Fitting a minibinder to a YCII-related domain

How does a small helical protein grip a surface that offers so few large side chains? This site, on a YCII-related domain-containing protein from Pseudomonadota, mixes glycine, alanine and proline with scattered charges and tyrosines. A partner has to cover exposed backbone while accommodating the charges around it.

The target sequence was: MNDYIILMLNDAPGGGDWDCYIAGLRQTGHFDGGSSIGDGVRLRKGDADQPAGLAVTGFLHVRAASIDDAKRYLAGNPDYEAGGSVEIRELPRG

The 91-residue starting binder was: SDEEKNKKLDELSKKLIELAKEEYKDAPDGDEVLDFFLKNFENTLENIRKRIKDPEKFKKKGEKHGPDKIDKQISRMEIALEAKKRRLEEQ

Co-folded model of the target and the binder:
């Protein structure tokens, strides 16, 4: 029903099995894609460029009936299961 | 040793499965959530066991030397176990 972004925050150990987790998400029929998030640049007009913050390492786009329902997708999430922080935010339609 | 690694893997996996069952037993759709977790976990375990049994076979996948990679995977399971314990205490 509603769209949510799940953000993996940069505080989990690496080396998780993302392939298995993503395959499981695809089987739900409510996964609309995701990507790792790498290095970048922060830009502000009139200022020198800076490295992007390292607050996030990836995102997942899921559909769920509510933010509480979206929490179900954290089970088996490699970062979350290893004690890492994730955020779930609604992507408003307009 | 390989024997020590397999023994530790068995111990950790049993504890992780027990805590996952406790974590999701009263959740809405708890059986579905548990099944989702176990499916991913069992596949991960199978891969680790294969690496312990034949580490040379997996060198071609761009992974580092077998013992170092396996130790890292076991350490990751210990971290996941402690994270689950912490979350259960907060429920």
């Amino acid at each position: 029903m509603n769209d949510y972004i799940i953000l993996m925050l940069n505080d989990a150990p690496g080396g998780g099995d993302w392939d298995c987790y993503i395959a499981g998400l695809r089987q739900t029929g409510h996964f609309d894609g995701g990507s790792s998030i790498g290095d970048g640049v922060r830009l502000r007009k009139g200022d020198a460029d800076q490295p992007a913050g390292l607050a996030v390492t990836g995102f997942l786009h899921v559909r769920a009936a509510s933010i509480d329902d979206a929490k179900r997708y954290l089970a088996g999430n490699p970062d979350y299961e290893a004690g890492g922080s994730v955020e779930i935010r609604e992507l408003p339609r307009g | 040793s390989d024997e020590e690694k397999n023994k530790k893997l068995d111990e950790l996996s049993k504890k992780l499965i027990e805590l996952a069952k406790e974590e999701y037993k009263d959740a809405p759709d708890g059986d579905e959530v548990l099944d989702f977790f176990l499916k991913n976990f069992e596949n991960t375990l199978e891969n680790i066991r294969k690496r312990i049994k034949d580490p040379e076979k997996f060198k071609k996948k761009g992974e580092k030397h077998g013992p170092d990679k396996i130790d890292k995977q076991i350490s990751r399971m210990e971290i996941a176990l402690e994270a689950k314990k912490r979350r259960l205490e907060e429920q």

All structures and binding outcomes here came from prediction, and none was measured. Each design changed the binder in two places and was compared with the current lead, initially the starting binder, which could not be placed reliably on the target.

The first design introduced D68Q and R76W, and was predicted to bind far more strongly than the start. Both positions lay in the binder's third helix. Q68 found no lasting partner, but W76 lay across target G15, G16, P78, E81 and A82 and hydrogen-bonded to the P78 backbone. A broad, flat ring suits glycine-rich surfaces, so tryptophan was the likelier contributor, although it was not tested alone. This became the current lead.

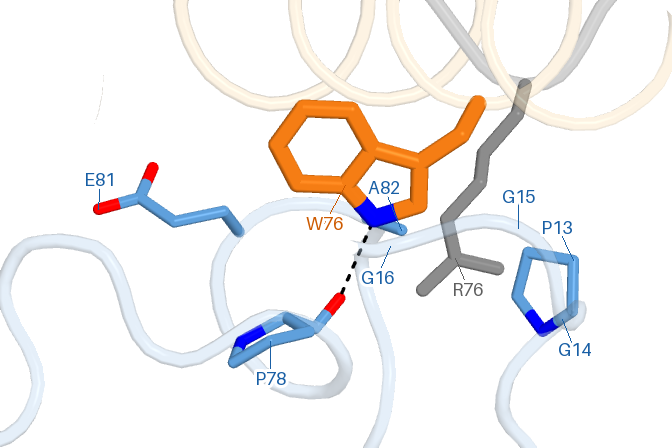
R76W, with the old side chain in gray, the new one in orange, and target residues including G15, G16, P78, E81 and A82 in blue. Here and below, any dashes link polar atoms that lie close in one sampled model; the description keeps to bonds found in a majority of the models.

For D29Y with N43W, the predicted outcome was a large loss. In a binder loop, D29 had formed a salt bridge with target R72 despite the nearby negative charge of target D69; tyrosine merely rested against D69. In the second helix, W43 extended asparagine's contact with target C20 to A23 and Q27. That extra coverage may not have repaid the lost charge pair.

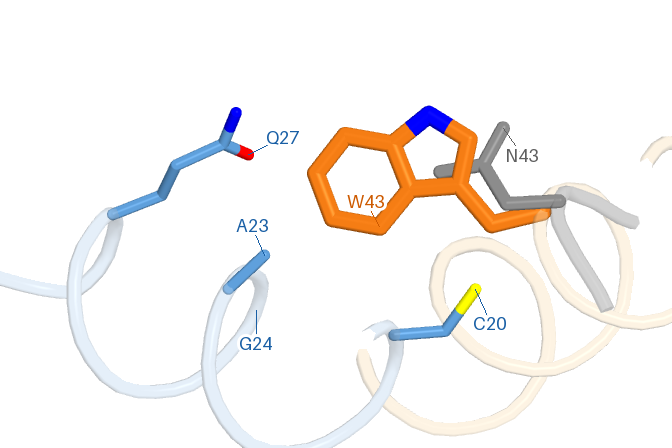
N43W beside target C20, A23, G24 and Q27.

The binder was next changed by F36H and A80V, and predicted binding was impaired. F36, in the second helix, had nestled among target Y21, G24, L25, T28 and A75, whereas the smaller, more polar histidine only grazed G24. V80, in the third helix, added target A82 to alanine's contact with E81, but binder W76 lost both of those partners and binder F37 lost A75. Either change could have been costly.

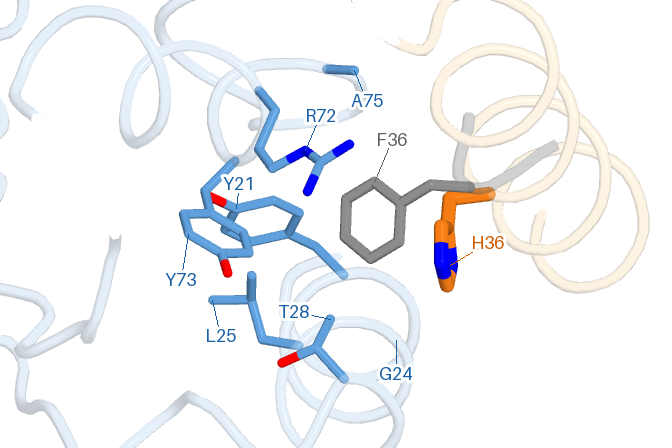
F36H among target Y21, G24, L25, T28 and A75.

With W76Q and R87W introduced, predicted affinity fell sharply. Glutamine kept the backbone hydrogen bond but covered neither target P78 nor E81, suggesting that the bond alone could not replace the ring. Farther along the third helix, R87 had leaned on target Y80 and paired with E81; tryptophan held neither.

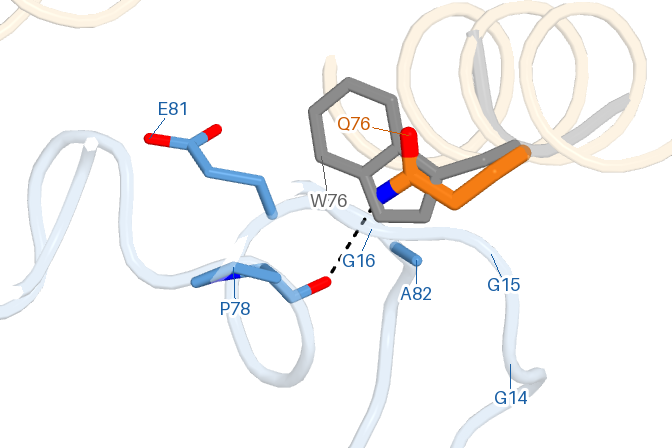
W76Q near target G15, G16, P78, E81 and A82.

The computed verdict on E32R with F36L was greatly reduced binding. In the second helix, E32 had formed a salt bridge with target R72, so the reversal put two positive charges together, and binder D29 lost its bridge too. Leucine gave up phenylalanine's snug fit, only brushing target R72 and A75. Both charge and shape appeared to suffer.

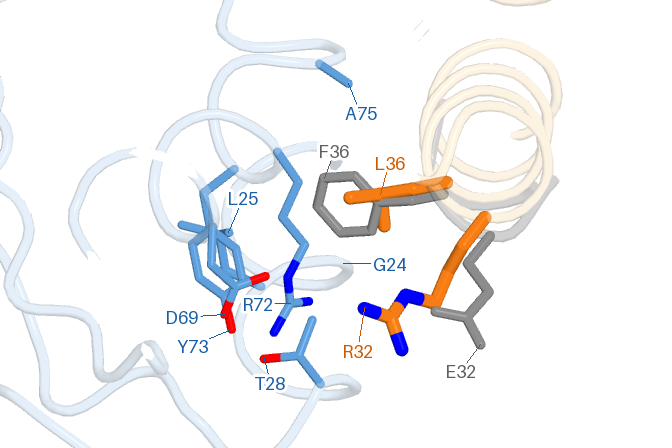
E32R and F36L near target G24, L25, T28, R72 and A75.

The variant carrying D29N and W76L was predicted to bind far less strongly than the current lead. Neutral asparagine could not retain the salt bridge to target R72. Leucine reached only target P13 and G15 and had no side-chain donor for the P78 hydrogen bond. Binder R87 also lost its bridge to target E81.

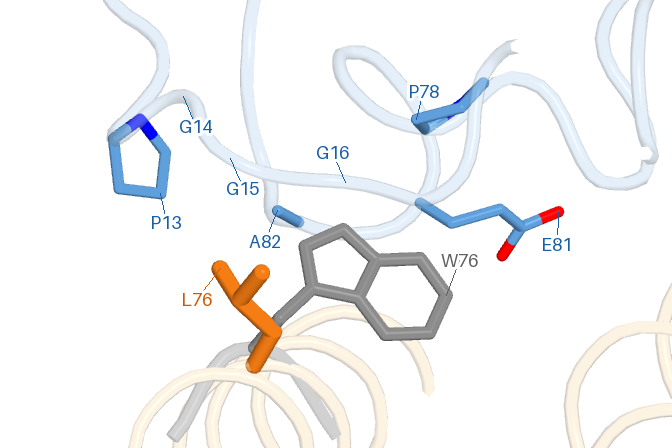
W76L near target P13, G15, G16, P78 and A82.

For V33K with A83L, the modelled outcome was a heavy loss. V33, in the second helix, had touched target R72, while A83, in the third, had skimmed target E81, A82 and G83. Lysine beside arginine might have been repulsive, but the variant had no dependable placement from which to judge.

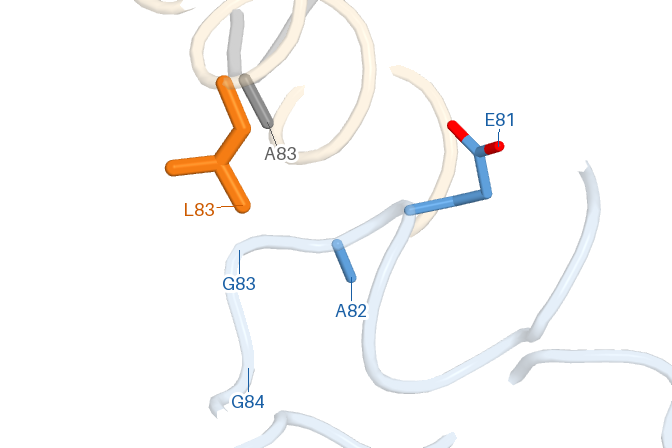
A83L near target E81, A82 and G83, with the variant laid onto the earlier design's pose.

K39Y and Q73N came next, and severe impairment followed in the prediction. K39, in the second helix, had lacked a steady partner, and Q73, in the third, had only grazed target G15. The complex could no longer be modelled with confidence, which those sparse contacts did not explain.

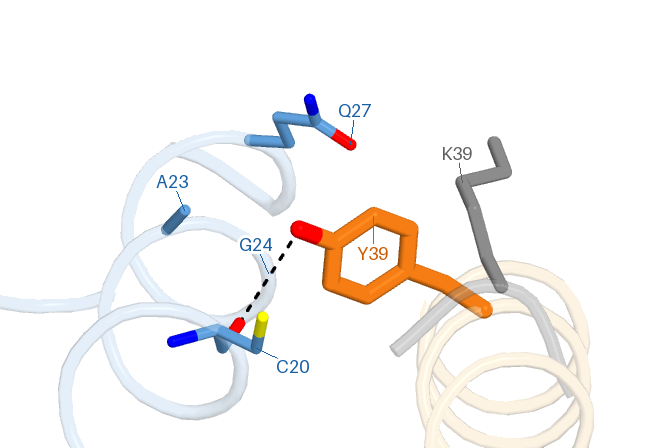
K39Y near target C20, A23, G24 and Q27.

With F37Y and L88V introduced, predicted affinity rose. In the second helix, tyrosine kept phenylalanine's contacts with target A75, G76 and E81. Position 88, near the end of the third helix, had no steady partner before or after, and binder V33 lost touch with target R72. A hydroxyl might suit this partly polar patch, but the contacts did not account for the gain. Both changes were carried into the new current lead.

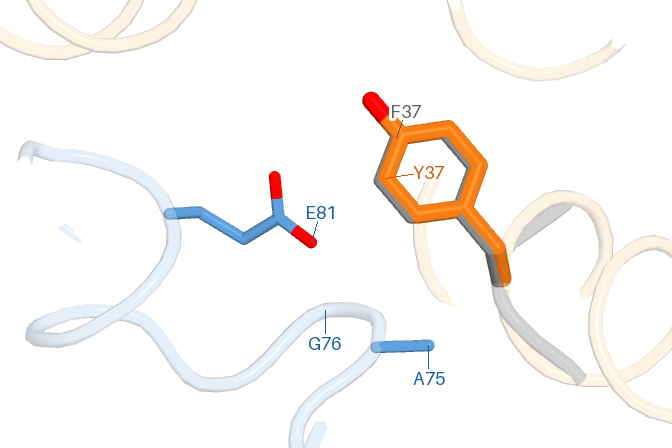
F37Y against target A75, G76 and E81.

The predicted verdict on E32I with N43W was reduced binding. Isoleucine surrendered the salt bridge to target R72, although binder V33 regained contact there. W43 spread from target C20 onto A23, G24 and Q27. Once again a larger footprint accompanied a lost charge pair, so the effect of tryptophan itself remained uncertain.

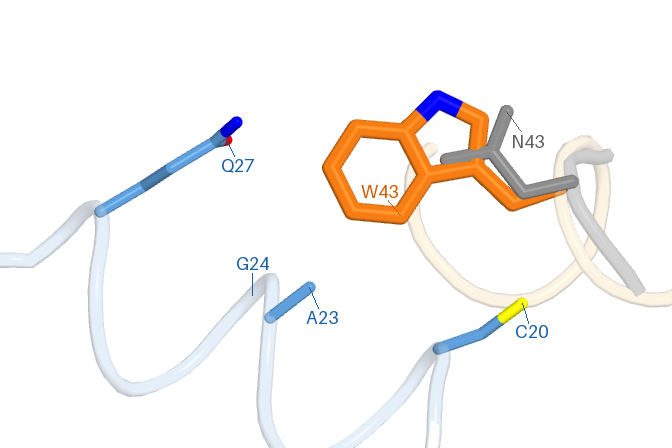
N43W alongside target C20, A23, G24 and Q27.

The Y37M and R87M variant was expected to bind much less strongly than the current lead. Of tyrosine's partners, methionine retained only target A75. M87 lost arginine's salt bridge to target E81, its contact with Y80 and its hydrogen bond to the Y80 backbone. Releasing E81 from both positions plausibly contributed.

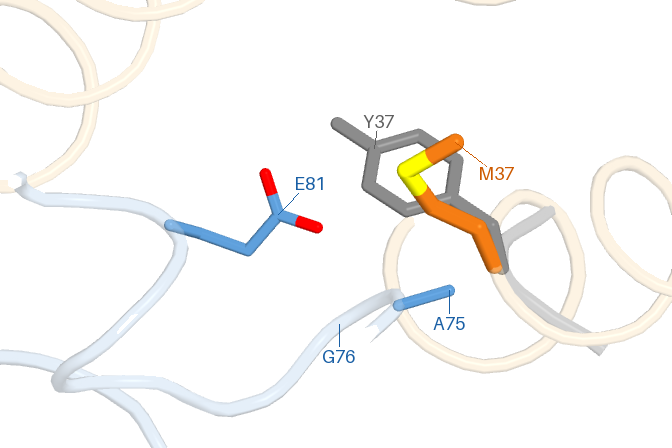
Y37M near target A75, G76 and E81.

For F36R with N40Q, the predicted outcome was roughly a wash. Arginine traded phenylalanine's nonpolar contacts for hydrogen bonds to the backbone of target R72 and A75. One helical turn along, N40 had only skimmed the surface, but glutamine settled against target C20, Y21 and G76 and bonded to the G76 backbone. Binder T44 and Q73 also gained hydrogen bonds, while Y37 and N43 lost contacts. A polar network seemed to compensate, but the current lead stayed.

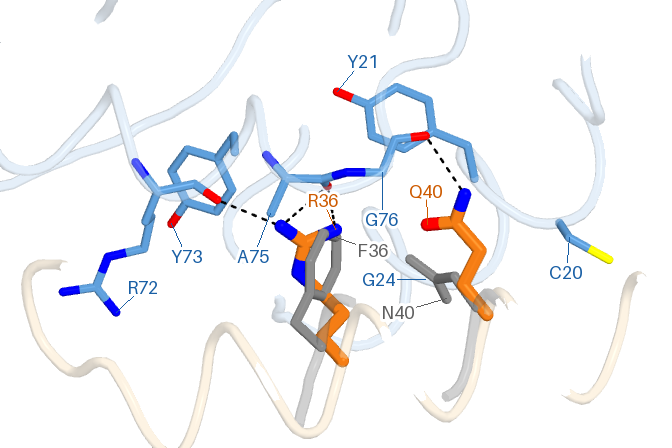
F36R and N40Q near target C20, Y21, R72, A75 and G76.

When the binder was changed by A83L and R87H, there was little net effect on predicted binding, and neither change was kept. Leucine made firmer contact with target A82 than alanine had, while histidine lost arginine's hold on target Y80 and E81. Binder Y37 also left E81. Either leucine offset the losses or R87 mattered less than its contacts suggested.

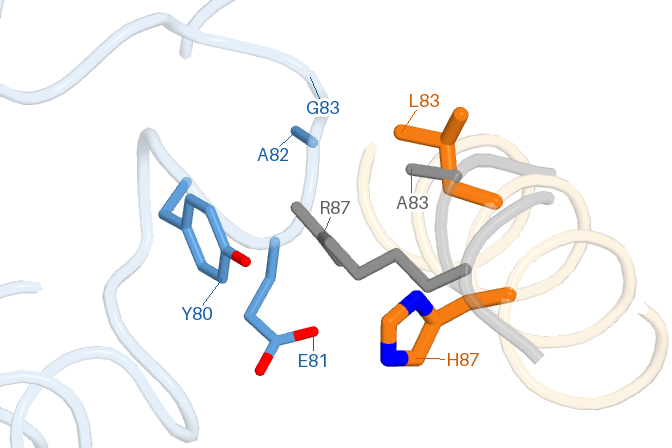
A83L and R87H beside target Y80, E81, A82 and G83.

With F36L and W76L introduced together, computed affinity dropped steeply. The rings had covered the target patches around G24 and P78, and with leucines in their place no reliable binding arrangement emerged. Hydrophobic character alone was apparently insufficient.

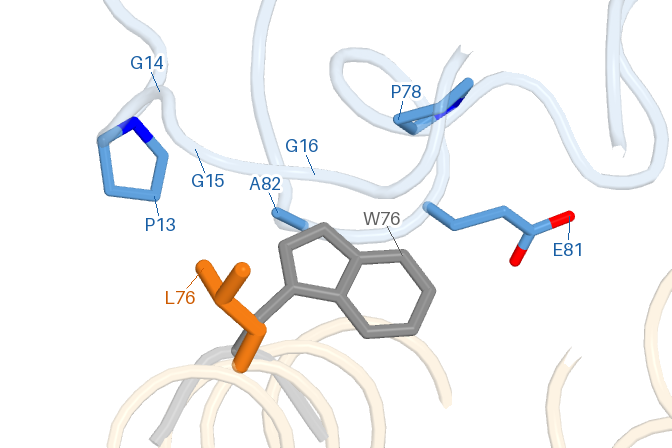
W76L with target G15, G16, P78, E81 and A82.

The modelled verdict on Y37G with I79L was much weaker binding. Glycine scarcely reached target A75 and G76 and lost E81, while L79, in the third helix, preserved isoleucine's contacts with target P13 and A82. Despite new contacts elsewhere, both binder salt bridges to target R72 disappeared. Removing the ring, and putting flexible glycine in a helix, seemed the likelier cause.

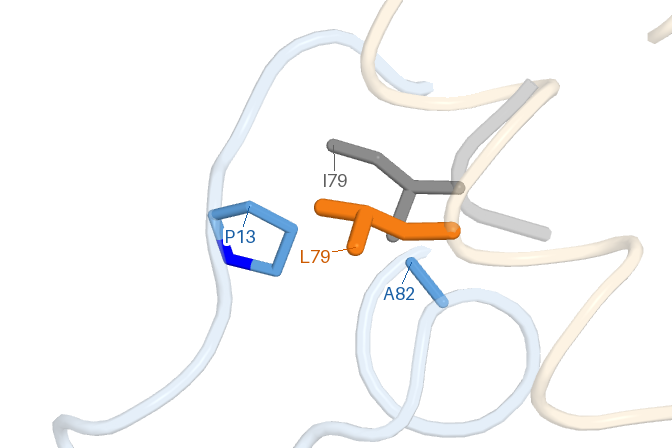
I79L beside target P13 and A82.

The variant with K39L and A80R was predicted to bind far less strongly. In the current lead, K39 hydrogen-bonded to target Q27, which leucine could not do. R80 pressed against target E81, which alanine had only brushed, but formed no salt bridge. Binder W76 lost E81 and its bond to the P78 backbone. As with valine earlier, a larger residue at 80 may have crowded the tryptophan.

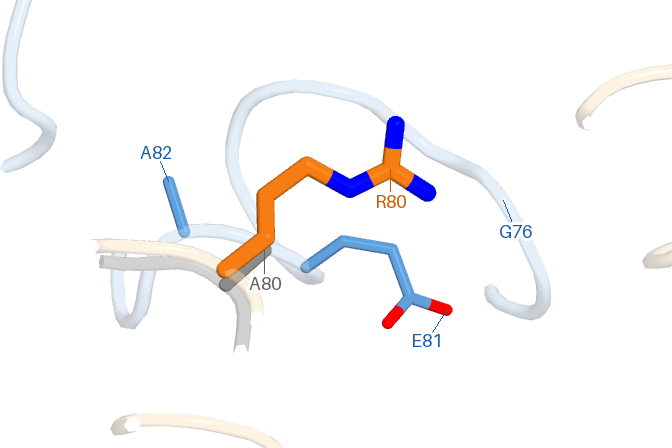
A80R near target G76, E81 and A82.

For N40Q with I79D, the predicted outcome was essentially even, and the current lead remained. Glutamine replaced asparagine's glancing contacts by resting on target Y21 and bonding to the A75 backbone. Aspartate kept isoleucine's contacts with target P13 and A82, suggesting that position 79 could tolerate a charge.

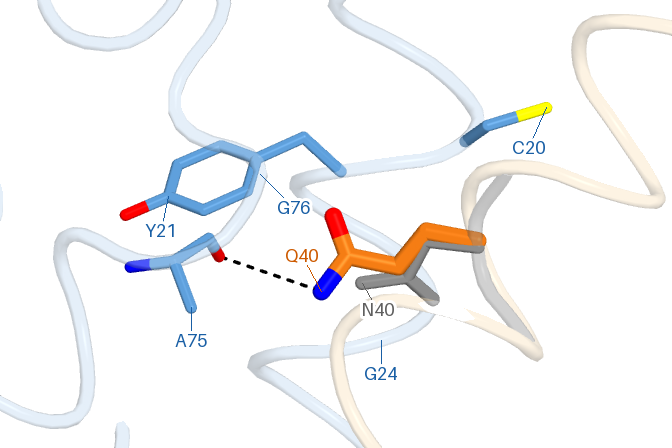
N40Q near target C20, Y21, G24, A75 and G76.

The best design overall carried D68Q, R76W, F37Y and L88V. It had a confidently modelled interface and was predicted to bind far better than the start.

Its sequence was: SDEEKNKKLDELSKKLIELAKEEYKDAPDGDEVLDFYLKNFENTLENIRKRIKDPEKFKKKGEKHGPQKIDKQISWMEIALEAKKRRVEEQ

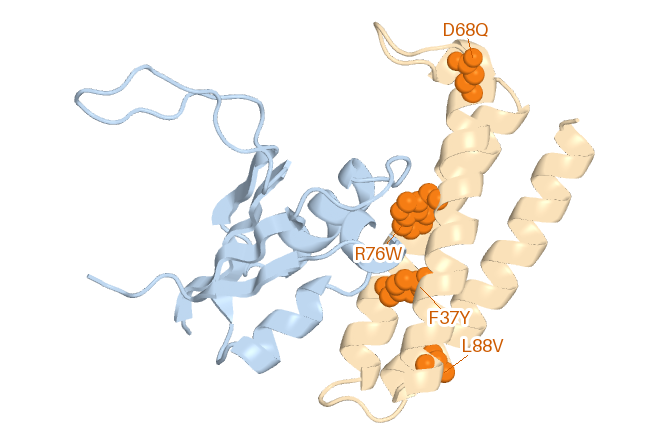
The final complex, with the target in pale blue, the binder in pale orange, and side chains that differ from the start as orange spheres.

What, then, did this target want? The predictions favored aromatic rings on the binder: W76 over the target's glycine loop and P78, F36 against the helix around G24, and Y37 beside A75, G76 and E81. Arginine could stand in at 36, at least alongside Q40. Around the rings, they favored acidic binder residues at 29 and 32 facing target R72, a hydrogen-bonding K39 near target Q27, and a small residue at 80. Binder R87 complemented target E81 but was replaceable in one pairing, and positions 40 and 79 appeared tolerant. Although paired changes left individual blame uncertain, the predictions argued against shrinking the rings, removing or reversing the charges facing R72, and adding bulk beside the binder's W76.